Mutating a minibinder against a Halodesulfurarchaeum acetyltransferase

The target was an acetyltransferase from Halodesulfurarchaeum.

Target sequence: MIVEPAQAGELAAVMNVLDGADLAIEVGHVEQAIGAEQVLLARSRAGTVLAALVGCAREDSTRIEAIAVRPGRRGQGIGTALIRAAGQRWGTLTAEFDPPLAPFYRQAGFEIEGTDRCHGRRWP

Starting binder sequence: SMNPEELLKFLEELDAKVTKAYEDFWAKGRDPEEVIKIHEDAIALLEKLLVEYGADPKLFTEVLKLYFPFRKQLRKVKRRYEEMKRQQ

Predicted complex (target, then binder):
Amino acid sequence: MIVEPAQAGELAAVMNVLDGADLAIEVGHVEQAIGAEQVLLARSRAGTVLAALVGCAREDSTRIEAIAVRPGRRGQGIGTALIRAAGQRWGTLTAEFDPPLAPFYRQAGFEIEGTDRCHGRRWP
Amino acid sequence: SMNPEELLKFLEELDAKVTKAYEDFWAKGRDPEEVIKIHEDAIALLEKLLVEYGADPKLFTEVLKLYFPFRKQLRKVKRRYEEMKRQQ
């Protein structure tokens, strides 16, 4: 498994992963994020895109706008690998998510606040 | 095969048609099976266009901008329709 920035020609593959997770993110926004090197993907040795993470640079941090792993590949540490690579490349990360996802973000190193809508922060 | 201006105009007209069907489903109770078919036909057409325009990144992206939202809309309509059937 290889984690690297998405290239312009990979827009459809990234969108397929995000759409498979039923995420509300616009194609134009993802296209712009790829151009800004704010999209990371996890790829199998055979080149299949397994997962994607879309970041949005903020003044002092990068917010995770979307993260998705293909069905059948979840629970294998792929999402955590994306978050670690994002931290290495962009520094401090933030995220907003619902409580059922709190175990995942906590295991990935986020400090979490809130109960109805969680807010996480992950330091380098 | 359409030139770029013809394709963009076609996509705009398709978007207007599908969007109206979607809005009428929620606002006016338009026939769910009709709305589903409108979305499925549009998605099938967009899949053909993705193949046809695969070598032109700009036009390919314009097709993607309808393709993914239409798929999301179709899933929502189908979920609601299944709920409606169970409430009978």

All structures and binding effects described here were inferred by computation, not observed in experiments.

The first variant carried Phe60→Lys in the binder's third helix, where the phenylalanine had rested against target Ala12. Think of this mutation as a predicted upgrade to binding. The lysine only grazed target Gly9 and Ala12, but binder Thr61 gained a hydrogen bond and close contact with target Glu31. Removing the ring may have let the helix settle differently, and a positive charge may have suited this acidic surface. The variant became the parent, the best design so far and the basis for further mutations.

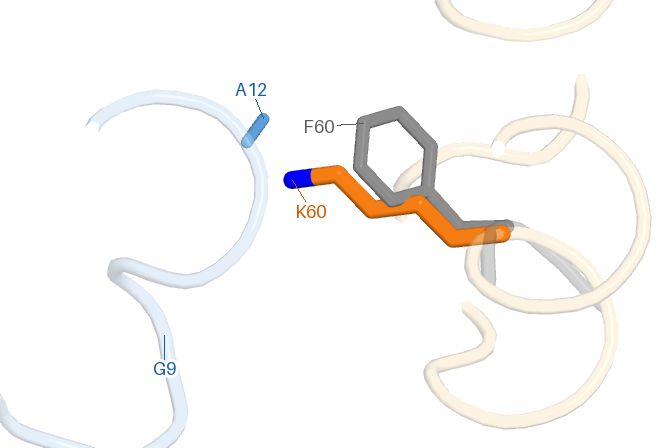
Phe60→Lys near target Gly9 and Ala12, with the old side chain gray, the new one orange and target residues blue. Here and below, any dashes link polar atoms that lie close in one sampled model; the text goes by what most predictions agree on, which may be fewer bonds.

Arg75→Ala replaced a third-helix arginine that formed salt bridges with target Asp19 and Asp22 and a hydrogen bond to the Asp19 backbone. In the prediction, this rendered the binder far less sticky toward the target. No reliable bound arrangement emerged, probably because alanine had neither the reach nor the charge to engage the aspartates. Arg75 stayed.

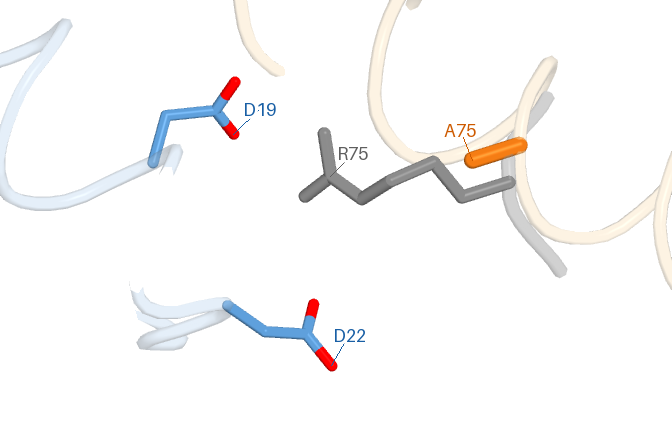
Arg75→Ala with target Asp19 and Asp22.

Phe68→Arg, in the same helix, exchanged a ring that lay against target Met15, Asn16, Asp19 and Val27. Adding this mutation should make binding much weaker, according to the calculation. The binder could not be placed with any certainty. Despite the nearby aspartate, the methionine and valine likely called for a nonpolar partner, so the phenylalanine was kept.

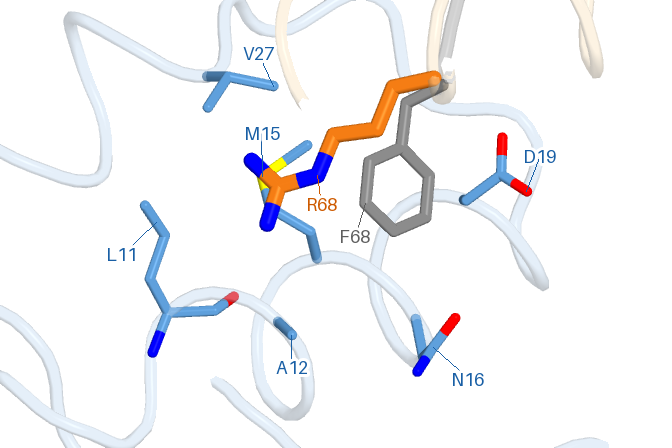
Phe68→Arg overlaid on the parent's pose, with target Leu11, Ala12, Met15, Asn16, Asp19 and Val27.

Lys65→Val shortened a third-helix side chain that leaned on target Val27. It would seem that this left predicted affinity lower. The new valine still touched Val27, so the contacts did not explain the drop. Lysine's charge may have helped, and valine's branching generally suits helices poorly. The parent was retained.

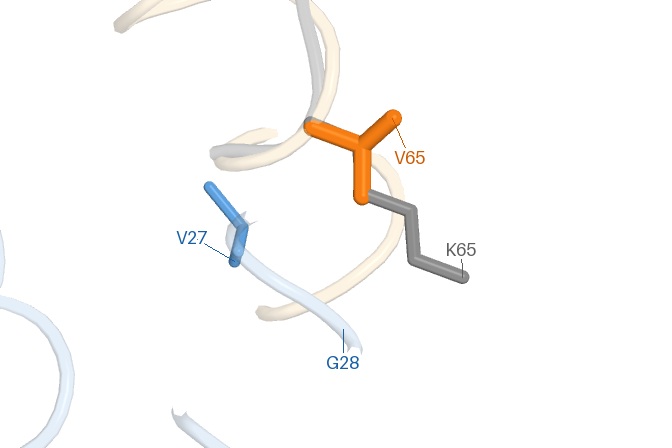
Lys65→Val beside target Val27 and Gly28.

The next variant combined Lys65→Glu and Lys72→Arg. In the parent, Lys65 met target Val27, while Lys72, two turns along the helix, only brushed the target loop of Asp22, Leu23 and Ala24. By the computation, the pair appeared to compromise binding. Glu65 still met Val27, and Arg72 settled against Ala24. Binder Leu64 traded target Ala12 for Val27, and binder Phe68 lost Val27. Extra negative charge near an acidic surface was a plausible cause, but the two effects could not be separated. Neither mutation was kept.

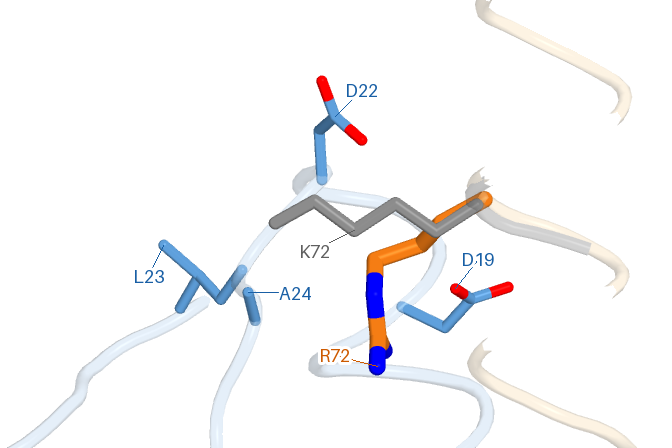
Lys72→Arg with target Asp19, Asp22, Leu23 and Ala24.

Pro69→Lys and Lys72→Tyr came together in the third helix. The proline had no lasting contact with the target, and the lysine skimmed the target loop from Asp22 to Ala24. The model suggested that the pair left affinity higher than before. Tyr72 lay against target Ala24, while Lys69 made no regular contact. The ring may have covered the loop better, and losing a proline may have steadied the helix, but neither mutation could be credited alone. Both entered the new parent.

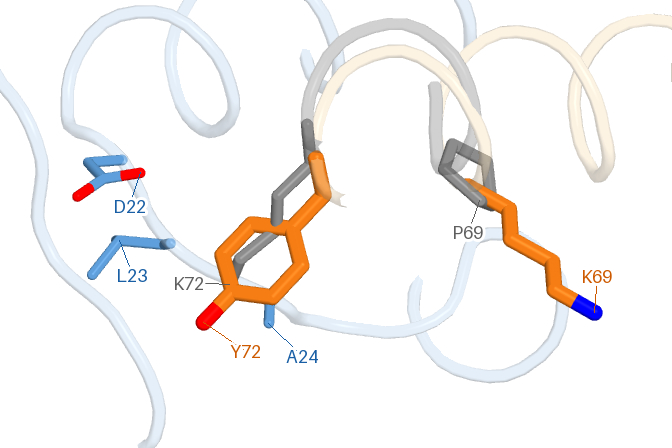
Lys72→Tyr and Pro69→Lys, with target Asp22, Leu23 and Ala24.

Tyr72→Glu then replaced the ring resting on target Ala24. Think of it as a large downgrade to predicted binding. The glutamate scarcely reached Ala24. It offered little nonpolar surface and probably brought a repelling charge near target Asp22. Tyr72 remained.

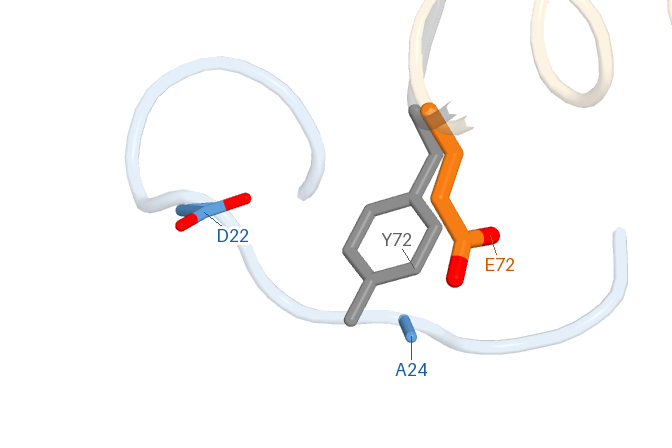
Tyr72→Glu near target Asp22 and Ala24.

Leu74→Ala trimmed a third-helix residue that had no consistent contact with the target. As modelled, the binder was about as sticky as before. The alanine did not engage the target either, a reminder that a residue can sit on the binding helix without joining the interface. The parent was unchanged.

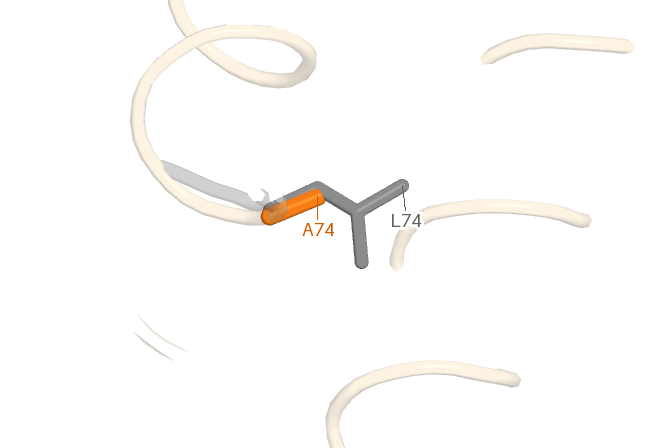
Leu74→Ala, with no target residue close enough to be drawn.

Arg71→Lys and Arg75→Asn altered neighboring turns of that helix. Both arginines had formed salt bridges with target Asp19, and Arg75 also with Asp22. Adding these mutations was expected to make binding far weaker. The prediction gave no trustworthy complex. Lysine kept the charge but lacked arginine's broad hydrogen-bonding group, and asparagine was short and neutral. Given the earlier alanine result, losing Arg75 might have been enough, so lysine at 71 could not be judged. Both arginines stayed.

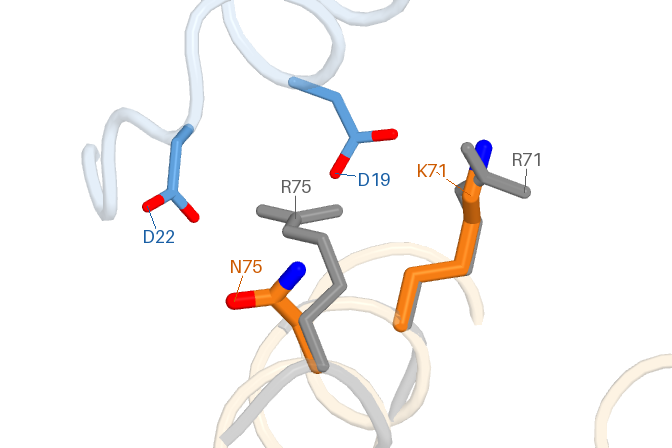
Arg75→Asn and Arg71→Lys overlaid on the parent's pose, with target Asp19 and Asp22.

Asp24→Glu lengthened an acidic side chain in the binder's first helix that made no regular target contact. It would seem that computed affinity stayed roughly where it was. The glutamate also lay away from the target, as expected of a conservative change outside the interface, and was not adopted.

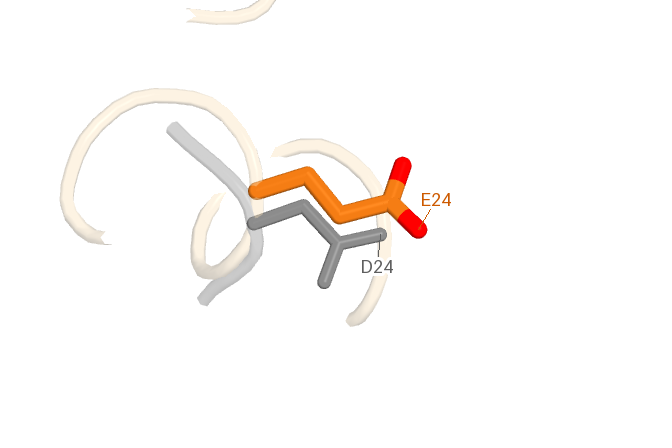
Asp24→Glu in the binder, with no target residue near enough to show.

Leu66→Pro replaced a third-helix leucine that had no persistent contact with the target. In the calculation, it appeared to boost binding. The proline made no such contact either, so the contacts offered no explanation. Proline usually disrupts helices, and although it might have bent this one favorably, that was only a guess. This variant became the parent.

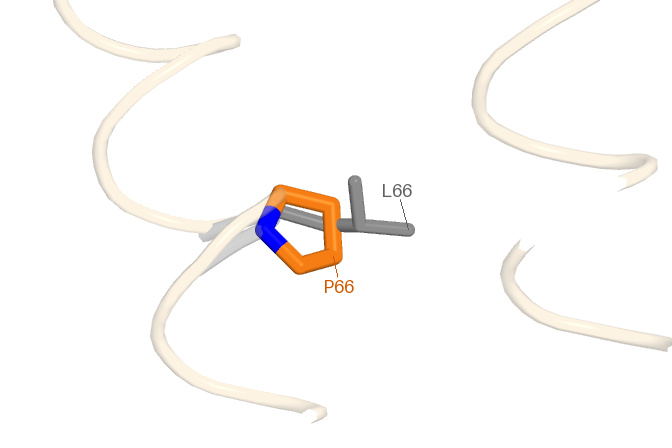
Leu66→Pro, with no target residue within drawing range.

Tyr81→Lys changed a residue near the far end of the third helix that did not reliably touch the target. The model suggested that affinity remained about where it was. The lysine found no target partner, suggesting that positive charge needed the right placement to help. The parent kept its tyrosine.

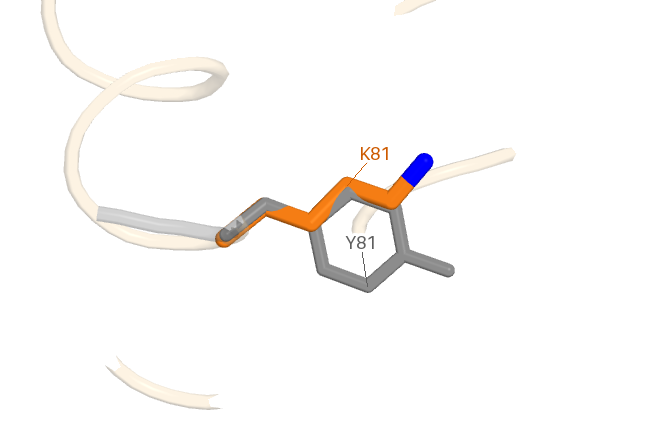
Tyr81→Lys, with no target residue close enough to appear.

Arg71→Phe replaced the binder arginine paired with target Asp19. Think of this as a severe predicted downgrade to binding. No dependable binding geometry was found. A nonpolar ring could not supply the salt bridge, and because this mutation came alone, it pointed to Arg71 as important in its own right. The arginine was retained.

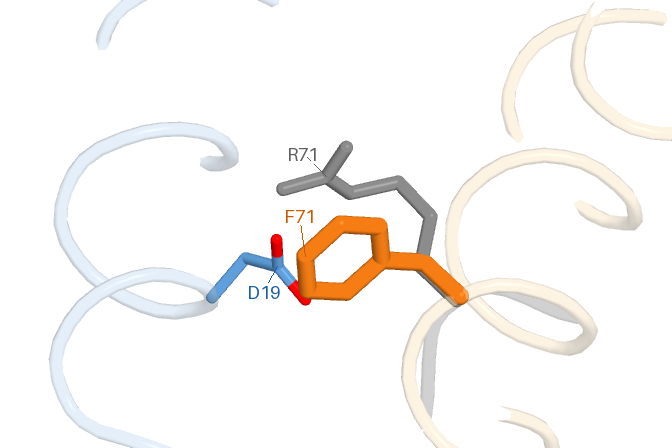
Arg71→Phe overlaid on the parent's pose, with target Asp19.

Phe68→Asp and Tyr72→His changed two binder rings at once. Phe68 had covered target Met15, Asn16, Asp19 and Val27, and in this parent Tyr72 lay against Asp22 and Ala24. The pair was predicted to render the binder far less sticky, and its position on the target became uncertain. Aspartate likely removed nonpolar contact and repelled Asp19, while histidine offered a smaller, more polar ring. Their shares of the loss were unknown, and neither was carried forward.

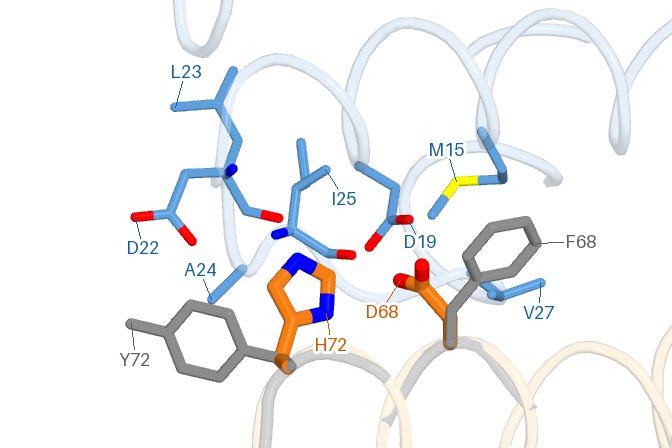
Phe68→Asp and Tyr72→His overlaid on the parent's pose, with target residues including Met15, Asp19, Asp22, Ala24 and Val27.

Lys65→Leu was combined with Arg79→Lys, both in the third helix. Lys65 had touched target Val27, and Arg79 had formed a salt bridge with target Asp22. Adding the pair should, by prediction, make binding much weaker. The binder shifted, with Leu65 meeting target Leu11 and Lys79 holding no stable contact. Binder Arg71 gained packing against Asp19, and Tyr72 reached target Ile25 and Glu26, but binder Thr61 lost Leu11 and Glu31, hydrogen bond included. The new contacts apparently failed to offset losses at both ends of the interface, though neither mutation could be blamed alone. The parent stood.

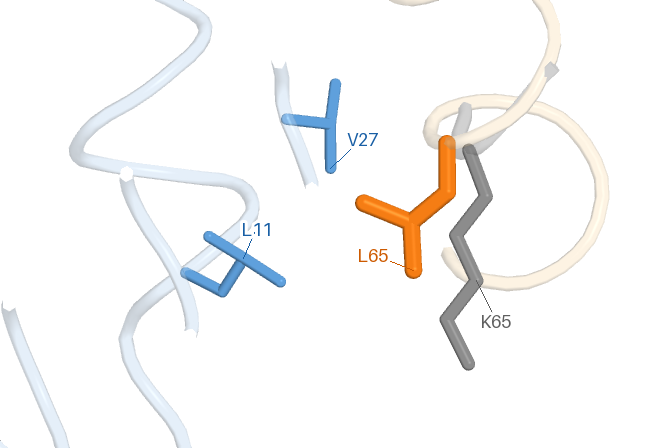
Lys65→Leu with target Leu11 and Val27, the parent binder laid onto the variant's pose.

Ala44→Ser, in the second helix, was paired with Gln73→Trp, in the third. Neither original residue had lasting contact with the target. It would seem that the pair left modelled affinity about where it was. Neither replacement engaged the target, so even tryptophan's large ring presumably had nothing there to cover. These mutations were not kept.

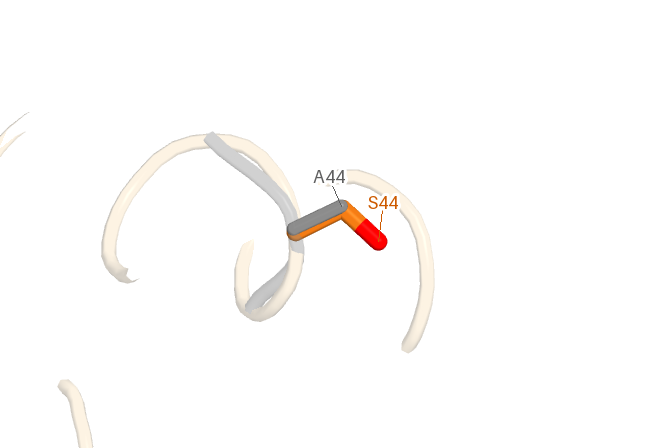
Ala44→Ser, with no target residue near enough to be drawn.

The best design overall carried Phe60→Lys, Leu66→Pro, Pro69→Lys and Lys72→Tyr. It was predicted to bind far better than the starting binder, and its interface was modelled with confidence.

Final binder sequence: SMNPEELLKFLEELDAKVTKAYEDFWAKGRDPEEVIKIHEDAIALLEKLLVEYGADPKLKTEVLKPYFKFRYQLRKVKRRYEEMKRQQ

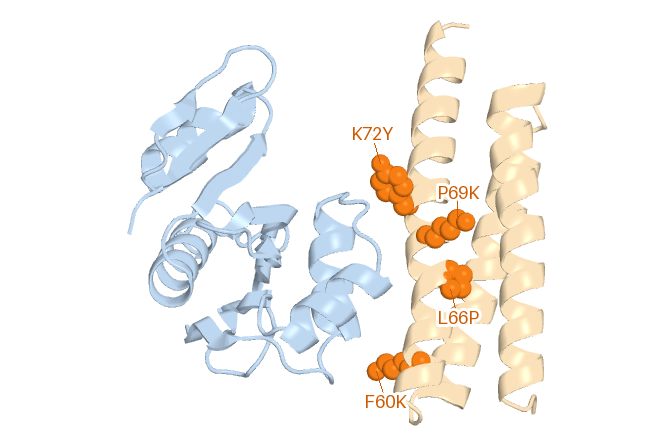
The whole final complex, with the target pale blue, the binder pale orange and side chains that differ from the start as orange spheres.

For this target, the predictions favored a single binder helix offering nonpolar contact followed by positive charge. At one end, binder Thr61 touched target Leu11 and hydrogen-bonded to Glu31, with lysine preferred to phenylalanine next door at 60. In the middle, binder Leu64 covered target Leu11, Ala12 and Val27, and Phe68 covered Met15, Asn16, Asp19 and Val27. Thr61 and Leu64 were never varied, so their roles rested on contacts alone. Long, positive Lys65 lay against Val27, and aromatic Tyr72 against the loop at Asp22 and Ala24. Binder Arg71 paired with target Asp19, Arg75 with Asp19 and Asp22, and Arg79 with Asp22, although Arg79 was never tested alone.

The predictions argued against losing the charge at 71 or 75, replacing the ring at 68 with a charged side chain, or putting glutamate at 72, and every variant lacking Lys65 fared worse. Mutations without target contacts mostly changed little. Proline at 66 was the unexplained exception, favored in this binder but no basis for a general rule.